# A minibinder along the strand edge of COA94_02740

An arginine reached out from a target helix and met three binder side chains at once: a leucine, a methionine and a histidine. It belonged to the UPF0102 protein COA94_02740 from Rickettsiales, the target of this 68-residue minibinder.

Target sequence: MKSFRLGIFAEYIAMLLYAVRFYGILHHRMKTYVGEVDLVIARGRQLVFVEVKARKNGICEGIVSSSQQNRITKAAELFISRNSRFAGYDVRFDLVVIEPYKWPVIIQNAW

Starting binder: MKKYREEEVLKDALMISYMWAFDGAEYAEVHYKDGSIKYYRVVDDEYIEVDNPYEAGVPLLAPPELLQ

Backbone model:
């Protein structure tokens, strides 16, 4: 039926990780014609766009590709242009890596 | 209430994003090319147009200070 299960659980785990750090979870799975963002969150005057990577059984040392970074950044710019209340916020891009049976890793300012 | 399929919701959409309520309810916020914004309750891949859940007092996961 649905074609993926692990990634969506990873995104829920990421939400929880940020929620316990008092971030507001503004949006999940933002999709735009220029790119996609897994999570949009905020705390104080910081607006954060998060990519969540779920791994199975292995080491995946690939960083988020330059093209994916660009698409996420373009999606973030579109979001900000459509939500002027965030004008002037500090923008941050984070990467969260979730692996089974391991502590999650949050890489702030990943690009 | 009228139920929409995803393809109908995305017609002329610039952006769609999803929001979760404390009780597990899922909502979608869609921005359209004409500048309008519509909100939907999402159930089993069907979309039901609703009023803005922030204004309707839905207990979304966002902190209250971000709802102002």
């Amino acid at each position: 039926m649905k074609s993926f299960r692990l990634g969506i659980f990873a995104e829920y785990i990421a939400m929880l990780l940020y929620a316990v750090r008092f971030y507001g979870i503004l949006h999940h799975r933002m999709k735009t014609y220029v790119g996609e963002v897994d999570l949009v969150i905020a705390r104080g005057r910081q607006l954060v766009f998060v990519e969540v990577k779920a791994r199975k059984n292995g080491i995946c040392e690939g960083i988020v590709s330059s093209s994916q970074q660009n698409r996420i950044t373009k999606a973030a710019e579109l979001f900000i242009s459509r939500n002027s209340r965030f004008a002037g916020y500090d923008v941050r891009f984070d990467l969260v890596v979730i692996e089974p049976y391991k502590w999650p890793v949050i890489i702030q300012n990943a690009w | 209430m009228k139920k929409y399929r995803e393809e109908e919701v995305l017609k002329d959409a610039l952006m769609i994003s999803y929001m979760w309520a404390f009780d597990g309810a899922e909502y979608a916020e869609v921005h359209y090319k004409d500048g309008s914004i519509k909100y939907y309750r999402v159930v089993d891949d069907e979309y039901i147009e609703v009023d803005n859940p922030y204004e309707a007092g839905v207990p979304l996961l966002a902190p209250p200070e971000l709802l102002q």

The binder's first strand formed backbone hydrogen bonds with the target's His28, Lys31 and Tyr33, beside that arginine, Arg82. Its tail loop lay against the target's Gly24 and Leu26.

Every structure and every change in binding here was computed, and none was checked by experiment. Each step edited the reference, meaning the best design up to that point.

## The first strand and the tail loop

Scoring of M15R against the target placed its predicted binding far below the starting reference. The binder's Met15, on the first strand, had nestled among the target's Met30, Thr32, Phe79 and Arg82, whereas arginine gave no reliable complex. A positive charge probably fitted poorly in a largely greasy pocket bordered by another arginine.

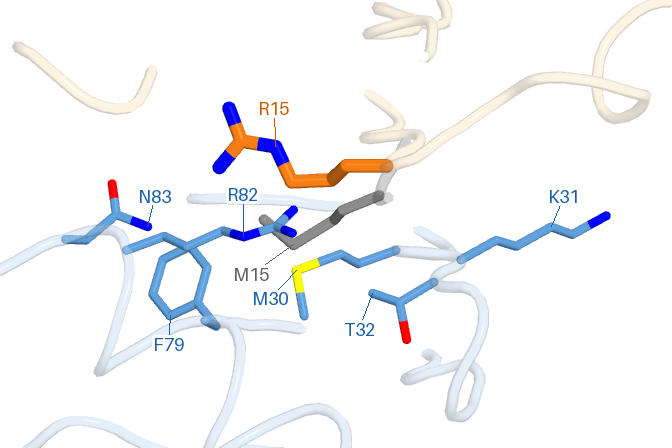
M15R near the target's Met30, Phe79 and Arg82, with the old side chain gray, the new one orange and target residues blue. The close-ups each come from a single predicted structure, whose polar contacts are dashed; the description keeps to bonds found in a majority of the models.

When P63S was evaluated, it was predicted to bind about as strongly as the reference, which stayed in place. The tail's proline had rested on the target's Gly24, and serine only grazed it. The binder's His31 also lost its hydrogen bond to the target's Arg82, so neither contact appeared decisive.

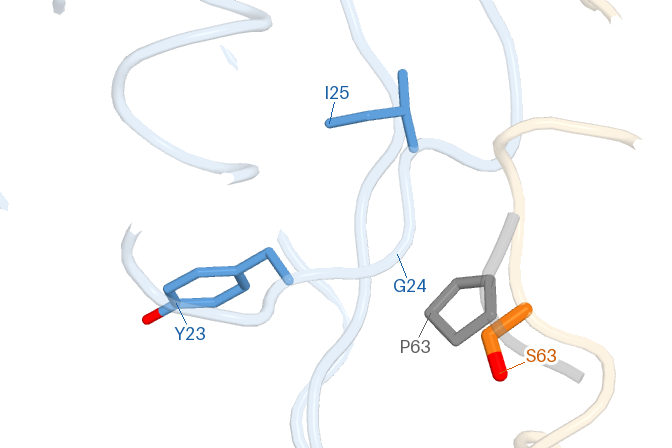
P63S beside the target's Tyr23, Gly24 and Ile25.

The W20S variant's affinity was estimated to be higher, and it became the reference. Tryptophan on the first strand had leaned on the target's Tyr12 and His28. Serine gave up that packing but kept a hydrogen bond to His28, and the binder's Glu26 gained another. The smaller side chain may have made room for this second polar partner.

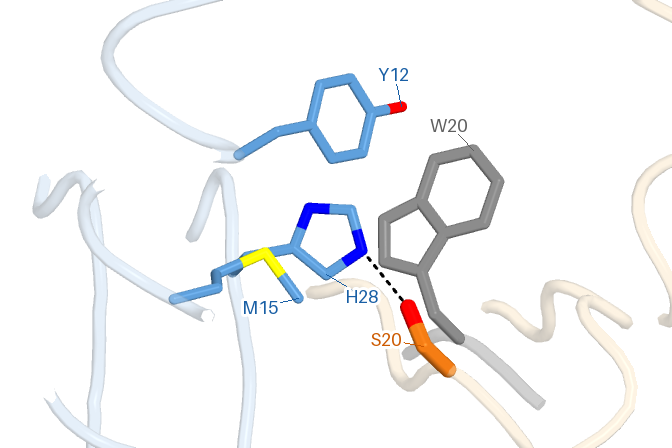
W20S with the target's Tyr12 and His28.

## Around the target's paired histidines

Scoring put M19I below the reference in predicted binding. Like the methionine it replaced, isoleucine touched the target's His27, so the contacts did not explain the drop.

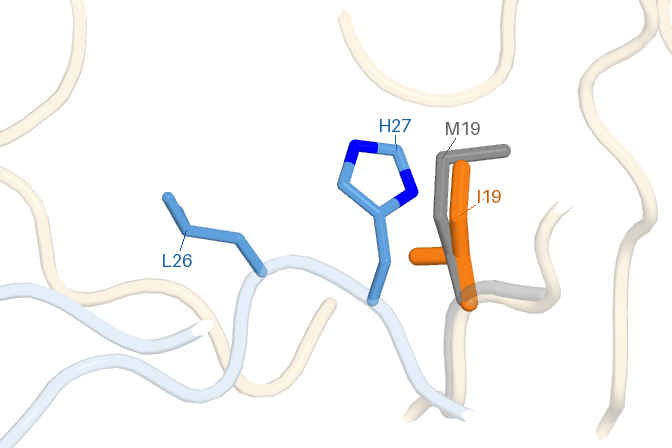
M19I beside the target's Leu26 and His27.

Evaluated at the same strand position, M19V was expected to bind far more weakly than the reference. No trustworthy pose emerged to compare with methionine's contact on the target's His27. Valine and isoleucine both branch next to the backbone, which suggested that this spot preferred a longer, more flexible side chain. The binder kept Met19.

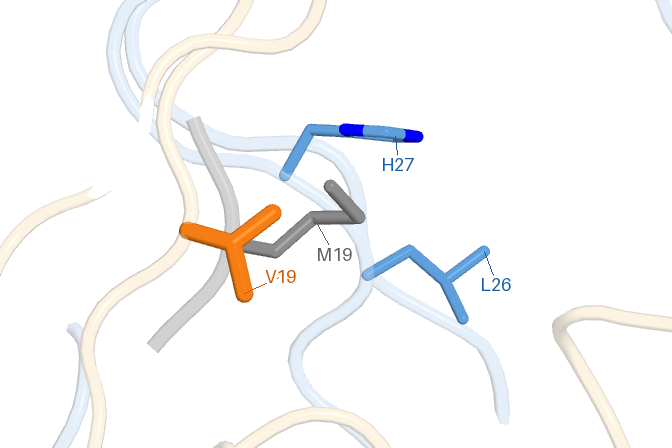
M19V beside the target's Leu26 and His27.

For Y18H, estimated affinity rose above the reference, and the edit was carried forward. Histidine preserved tyrosine's backbone pairing with the target's His28 and its packing against His28 and Arg29. It also added a hydrogen bond to the backbone of Arg29, plausibly because its compact ring put a nitrogen within reach.

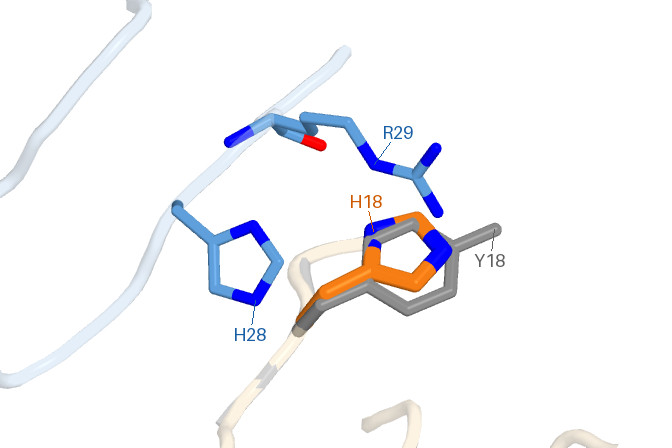
Y18H with the target's His28 and Arg29.

Scoring of L67Y left its predicted binding roughly level with the reference. Leucine in the tail had only brushed the target's Leu26 and Arg85. Tyrosine lay against both, as well as His27, with hydrogen bonds to the Leu26 backbone and from its own backbone to Arg85. However, the binder's Leu66 lost contact with the target's Ala42, perhaps cancelling the gains, and the edit was not kept.

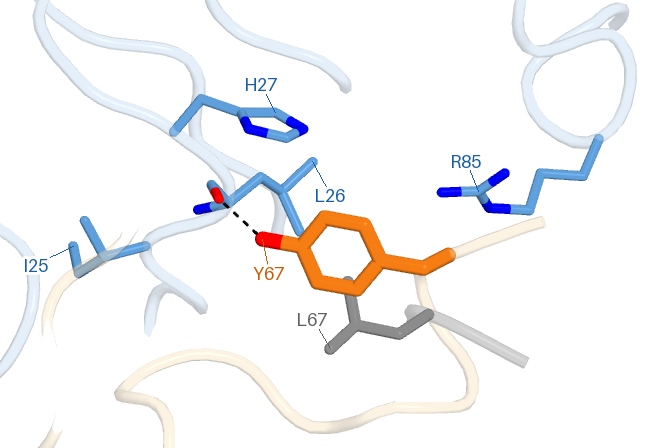
L67Y among the target's Leu26, His27 and Arg85.

On evaluation, H18D was predicted to bind far more weakly than the reference. The binder's His18 had both packed and hydrogen-bonded against the target's His28 and Arg29, but the aspartate variant could not be placed with confidence. An acid beside arginine might look attractive, yet this position seemed to need a ring, which tyrosine and histidine both supplied.

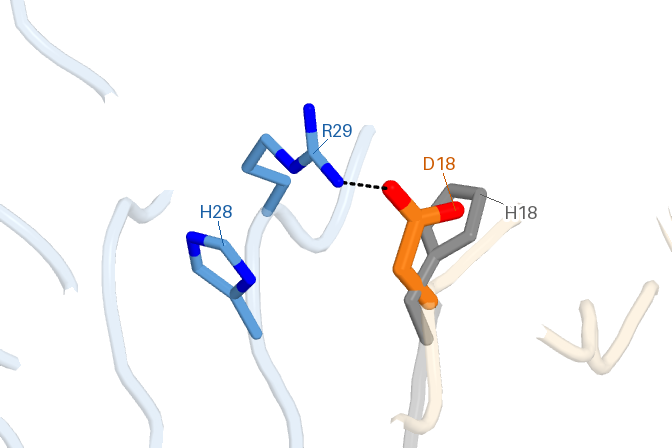
H18D with the target's His28 and Arg29.

## Beside the target's Met30

Scoring of M15L together with E26P placed the pair far below the reference in predicted binding. Leucine still reached the target's Thr32, Leu78 and Phe79, but missed Met30 and Arg82. Proline in the second strand lacked glutamate's hydrogen bond to the target's His28, and the binder's Leu14 lost its backbone pairing with the target's Tyr33. Poorer pocket filling, a strand distorted by proline, or both could have been responsible.

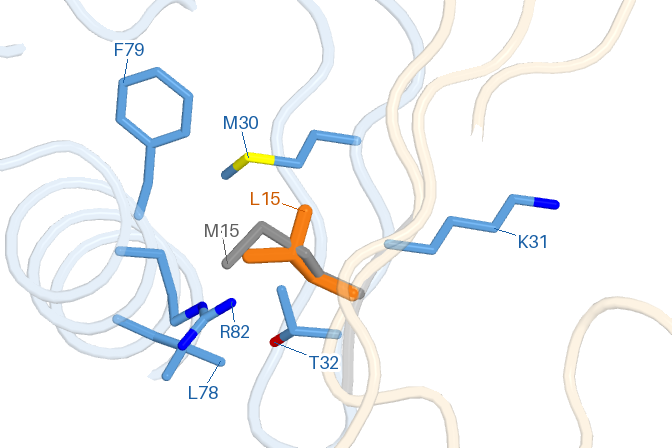
M15L among the target's Met30, Thr32, Leu78, Phe79 and Arg82.

S17Y was evaluated next, and its modelled binding was far weaker than that of the reference. Serine, midway along the first strand, had hydrogen-bonded to the target's His27 while tucked against His27 and Met30. Tyrosine yielded no dependable arrangement, probably because its ring was too large for the space.

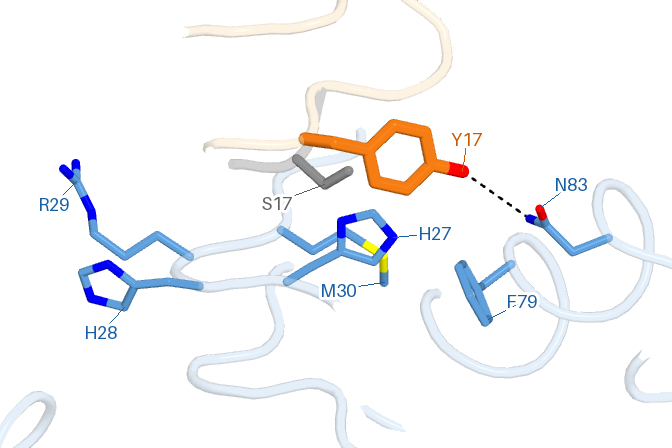
S17Y near the target's His27, Met30 and Phe79.

## The patch around the target's Phe86 and Tyr89

The L66Y variant's affinity was estimated to exceed that of the reference, which it replaced. Tyrosine retained the tail leucine's contacts with the target's Leu26 and Ala42 and its backbone hydrogen bond to Arg85. It also reached the target's Phe86 and Tyr89 and hydrogen-bonded to the Gly44 backbone, so a ring with a polar tip appeared to suit this patch. Elsewhere, the binder's Glu6 gained a salt bridge to the target's Arg29.

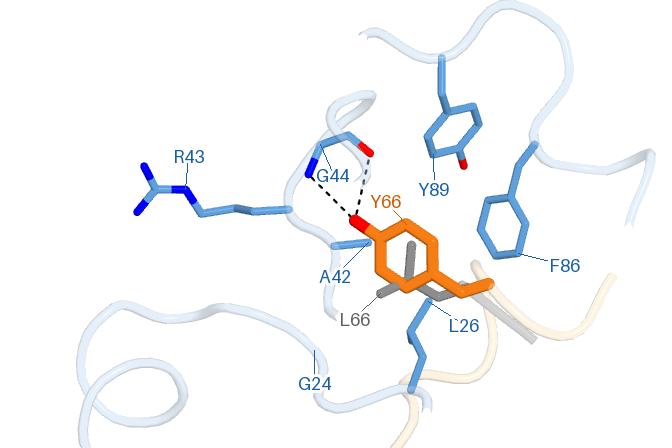
L66Y among the target's Leu26, Ala42, Gly44, Phe86 and Tyr89.

Scoring put the predicted binding of Y66V far below the new reference. Of tyrosine's partners, valine kept only the target's Leu26, presumably being too short to span the patch. The binder's Glu6 also lost salt bridges to the target's Arg29 and Lys31. Tyrosine stayed.

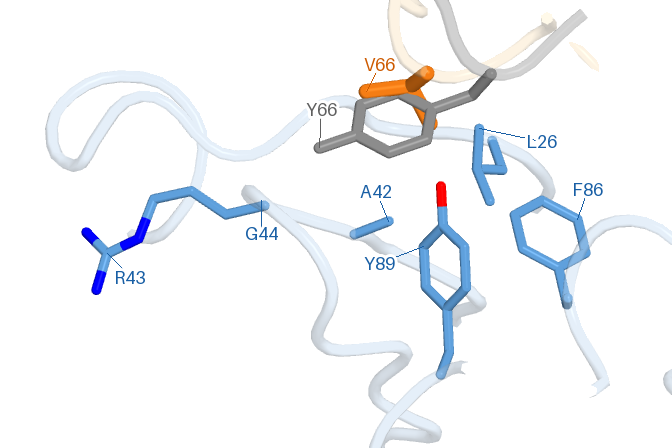
Y66V with the target's Leu26, Ala42, Phe86 and Tyr89.

## Along the target's Lys31 and Tyr33

Evaluated together, L14F and Q68V were predicted to bind far more weakly than the reference. Leucine on the first strand had packed and paired backbones with the target's Tyr33. Phenylalanine instead met the target's Leu78 and Arg82, the binder shifted, and its Glu6 lost both salt bridges. Binder position 68 skimmed the target's Arg85 before and after, which cast suspicion on L14F, although this step could not separate the edits.

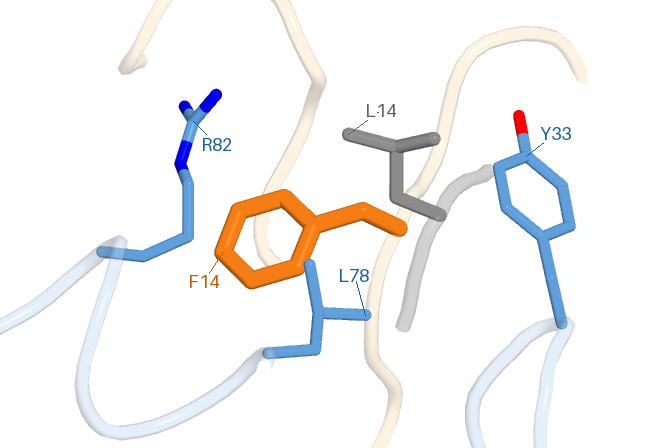
L14F with the target's Tyr33, Leu78 and Arg82.

The affinity of I16F was estimated to be lower than that of the reference. Both residues packed against the target's Lys31 and paired with its backbone, while the binder's neighboring Met15 traded the target's Leu78 for Met30. These contacts offered no clear reason for the loss.

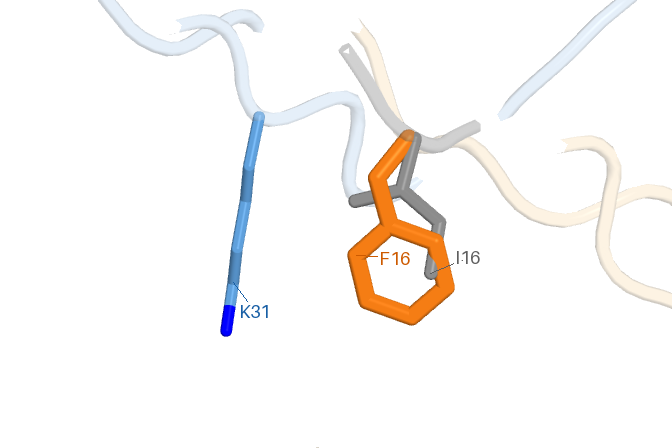
I16F beside the target's Lys31.

Scoring of I16L with Y54I placed predicted binding above the reference, and both edits were kept. Leucine maintained the backbone bond to the target's Lys31 but no longer packed against it, and the binder's Glu6 picked up such a contact. In a binder loop, Tyr54 had grazed the target's His27, whereas isoleucine found no lasting partner. The binder's Met15 made the same trade as with I16F, so that alone could not explain the gain, and neither edit could be credited individually.

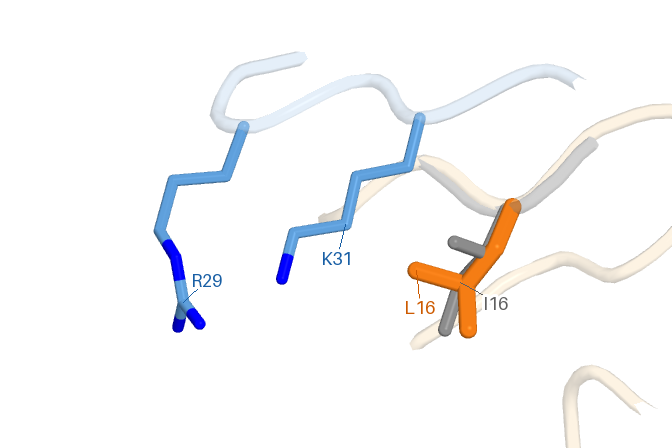
I16L near the target's Arg29 and Lys31.

Evaluated alone on this reference, L14F was expected to bind far more weakly and was not kept. The backbone bond and packing with the target's Tyr33 again disappeared, phenylalanine settled against the target's Arg82, and the binder moved. The edit was therefore damaging without Q68V, probably because the larger ring pulled this end of the strand out of its pairing.

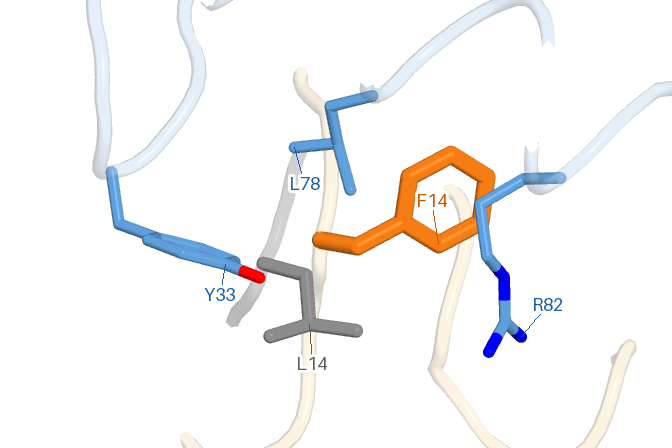
L14F near the target's Tyr33, Leu78 and Arg82.

## The interface as a whole

The best design carried W20S, Y18H, L66Y, I16L and Y54I, and its predicted binding was far better than that of the starting binder.

Final binder: MKKYREEEVLKDALMLSHMSAFDGAEYAEVHYKDGSIKYYRVVDDEYIEVDNPIEAGVPLLAPPEYLQ

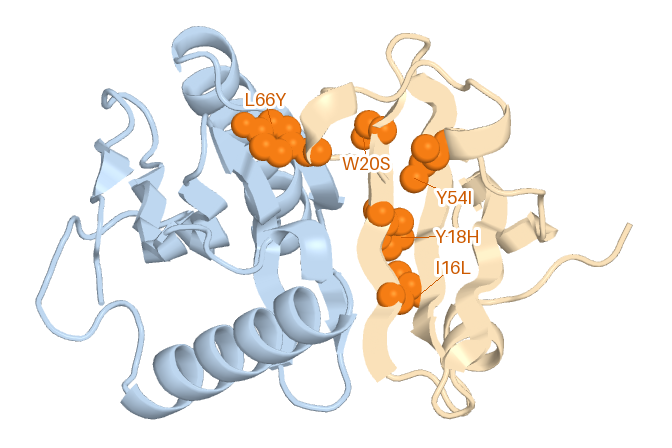
The final complex, with the target pale blue, the binder pale orange and side chains that differ from the start as orange spheres.

The predictions favored a binder strand whose positions 14, 16 and 18 paired with the backbone of the target's Tyr33, Lys31 and His28. Along it, they preferred leucine at 14, an aliphatic residue at 16, flexible methionines at 15 and 19, small polar serines at 17 and 20, and a hydrogen-bonding histidine ring at 18. In the tail, they favored tyrosine at 66, reaching the target's Phe86, Tyr89 and Gly44. The binder's Glu6 and Glu26 added polar contacts, though neither was tested alone.

On the binder, the predictions argued against arginine at 15, aspartate at 18, bulky rings at 14, 16, 17 and 20, side chains branched near the backbone at 19, and a short one at 66. Extra contacts did not always help, and the favored side chains were those that suited their patch while leaving the strand pairing intact.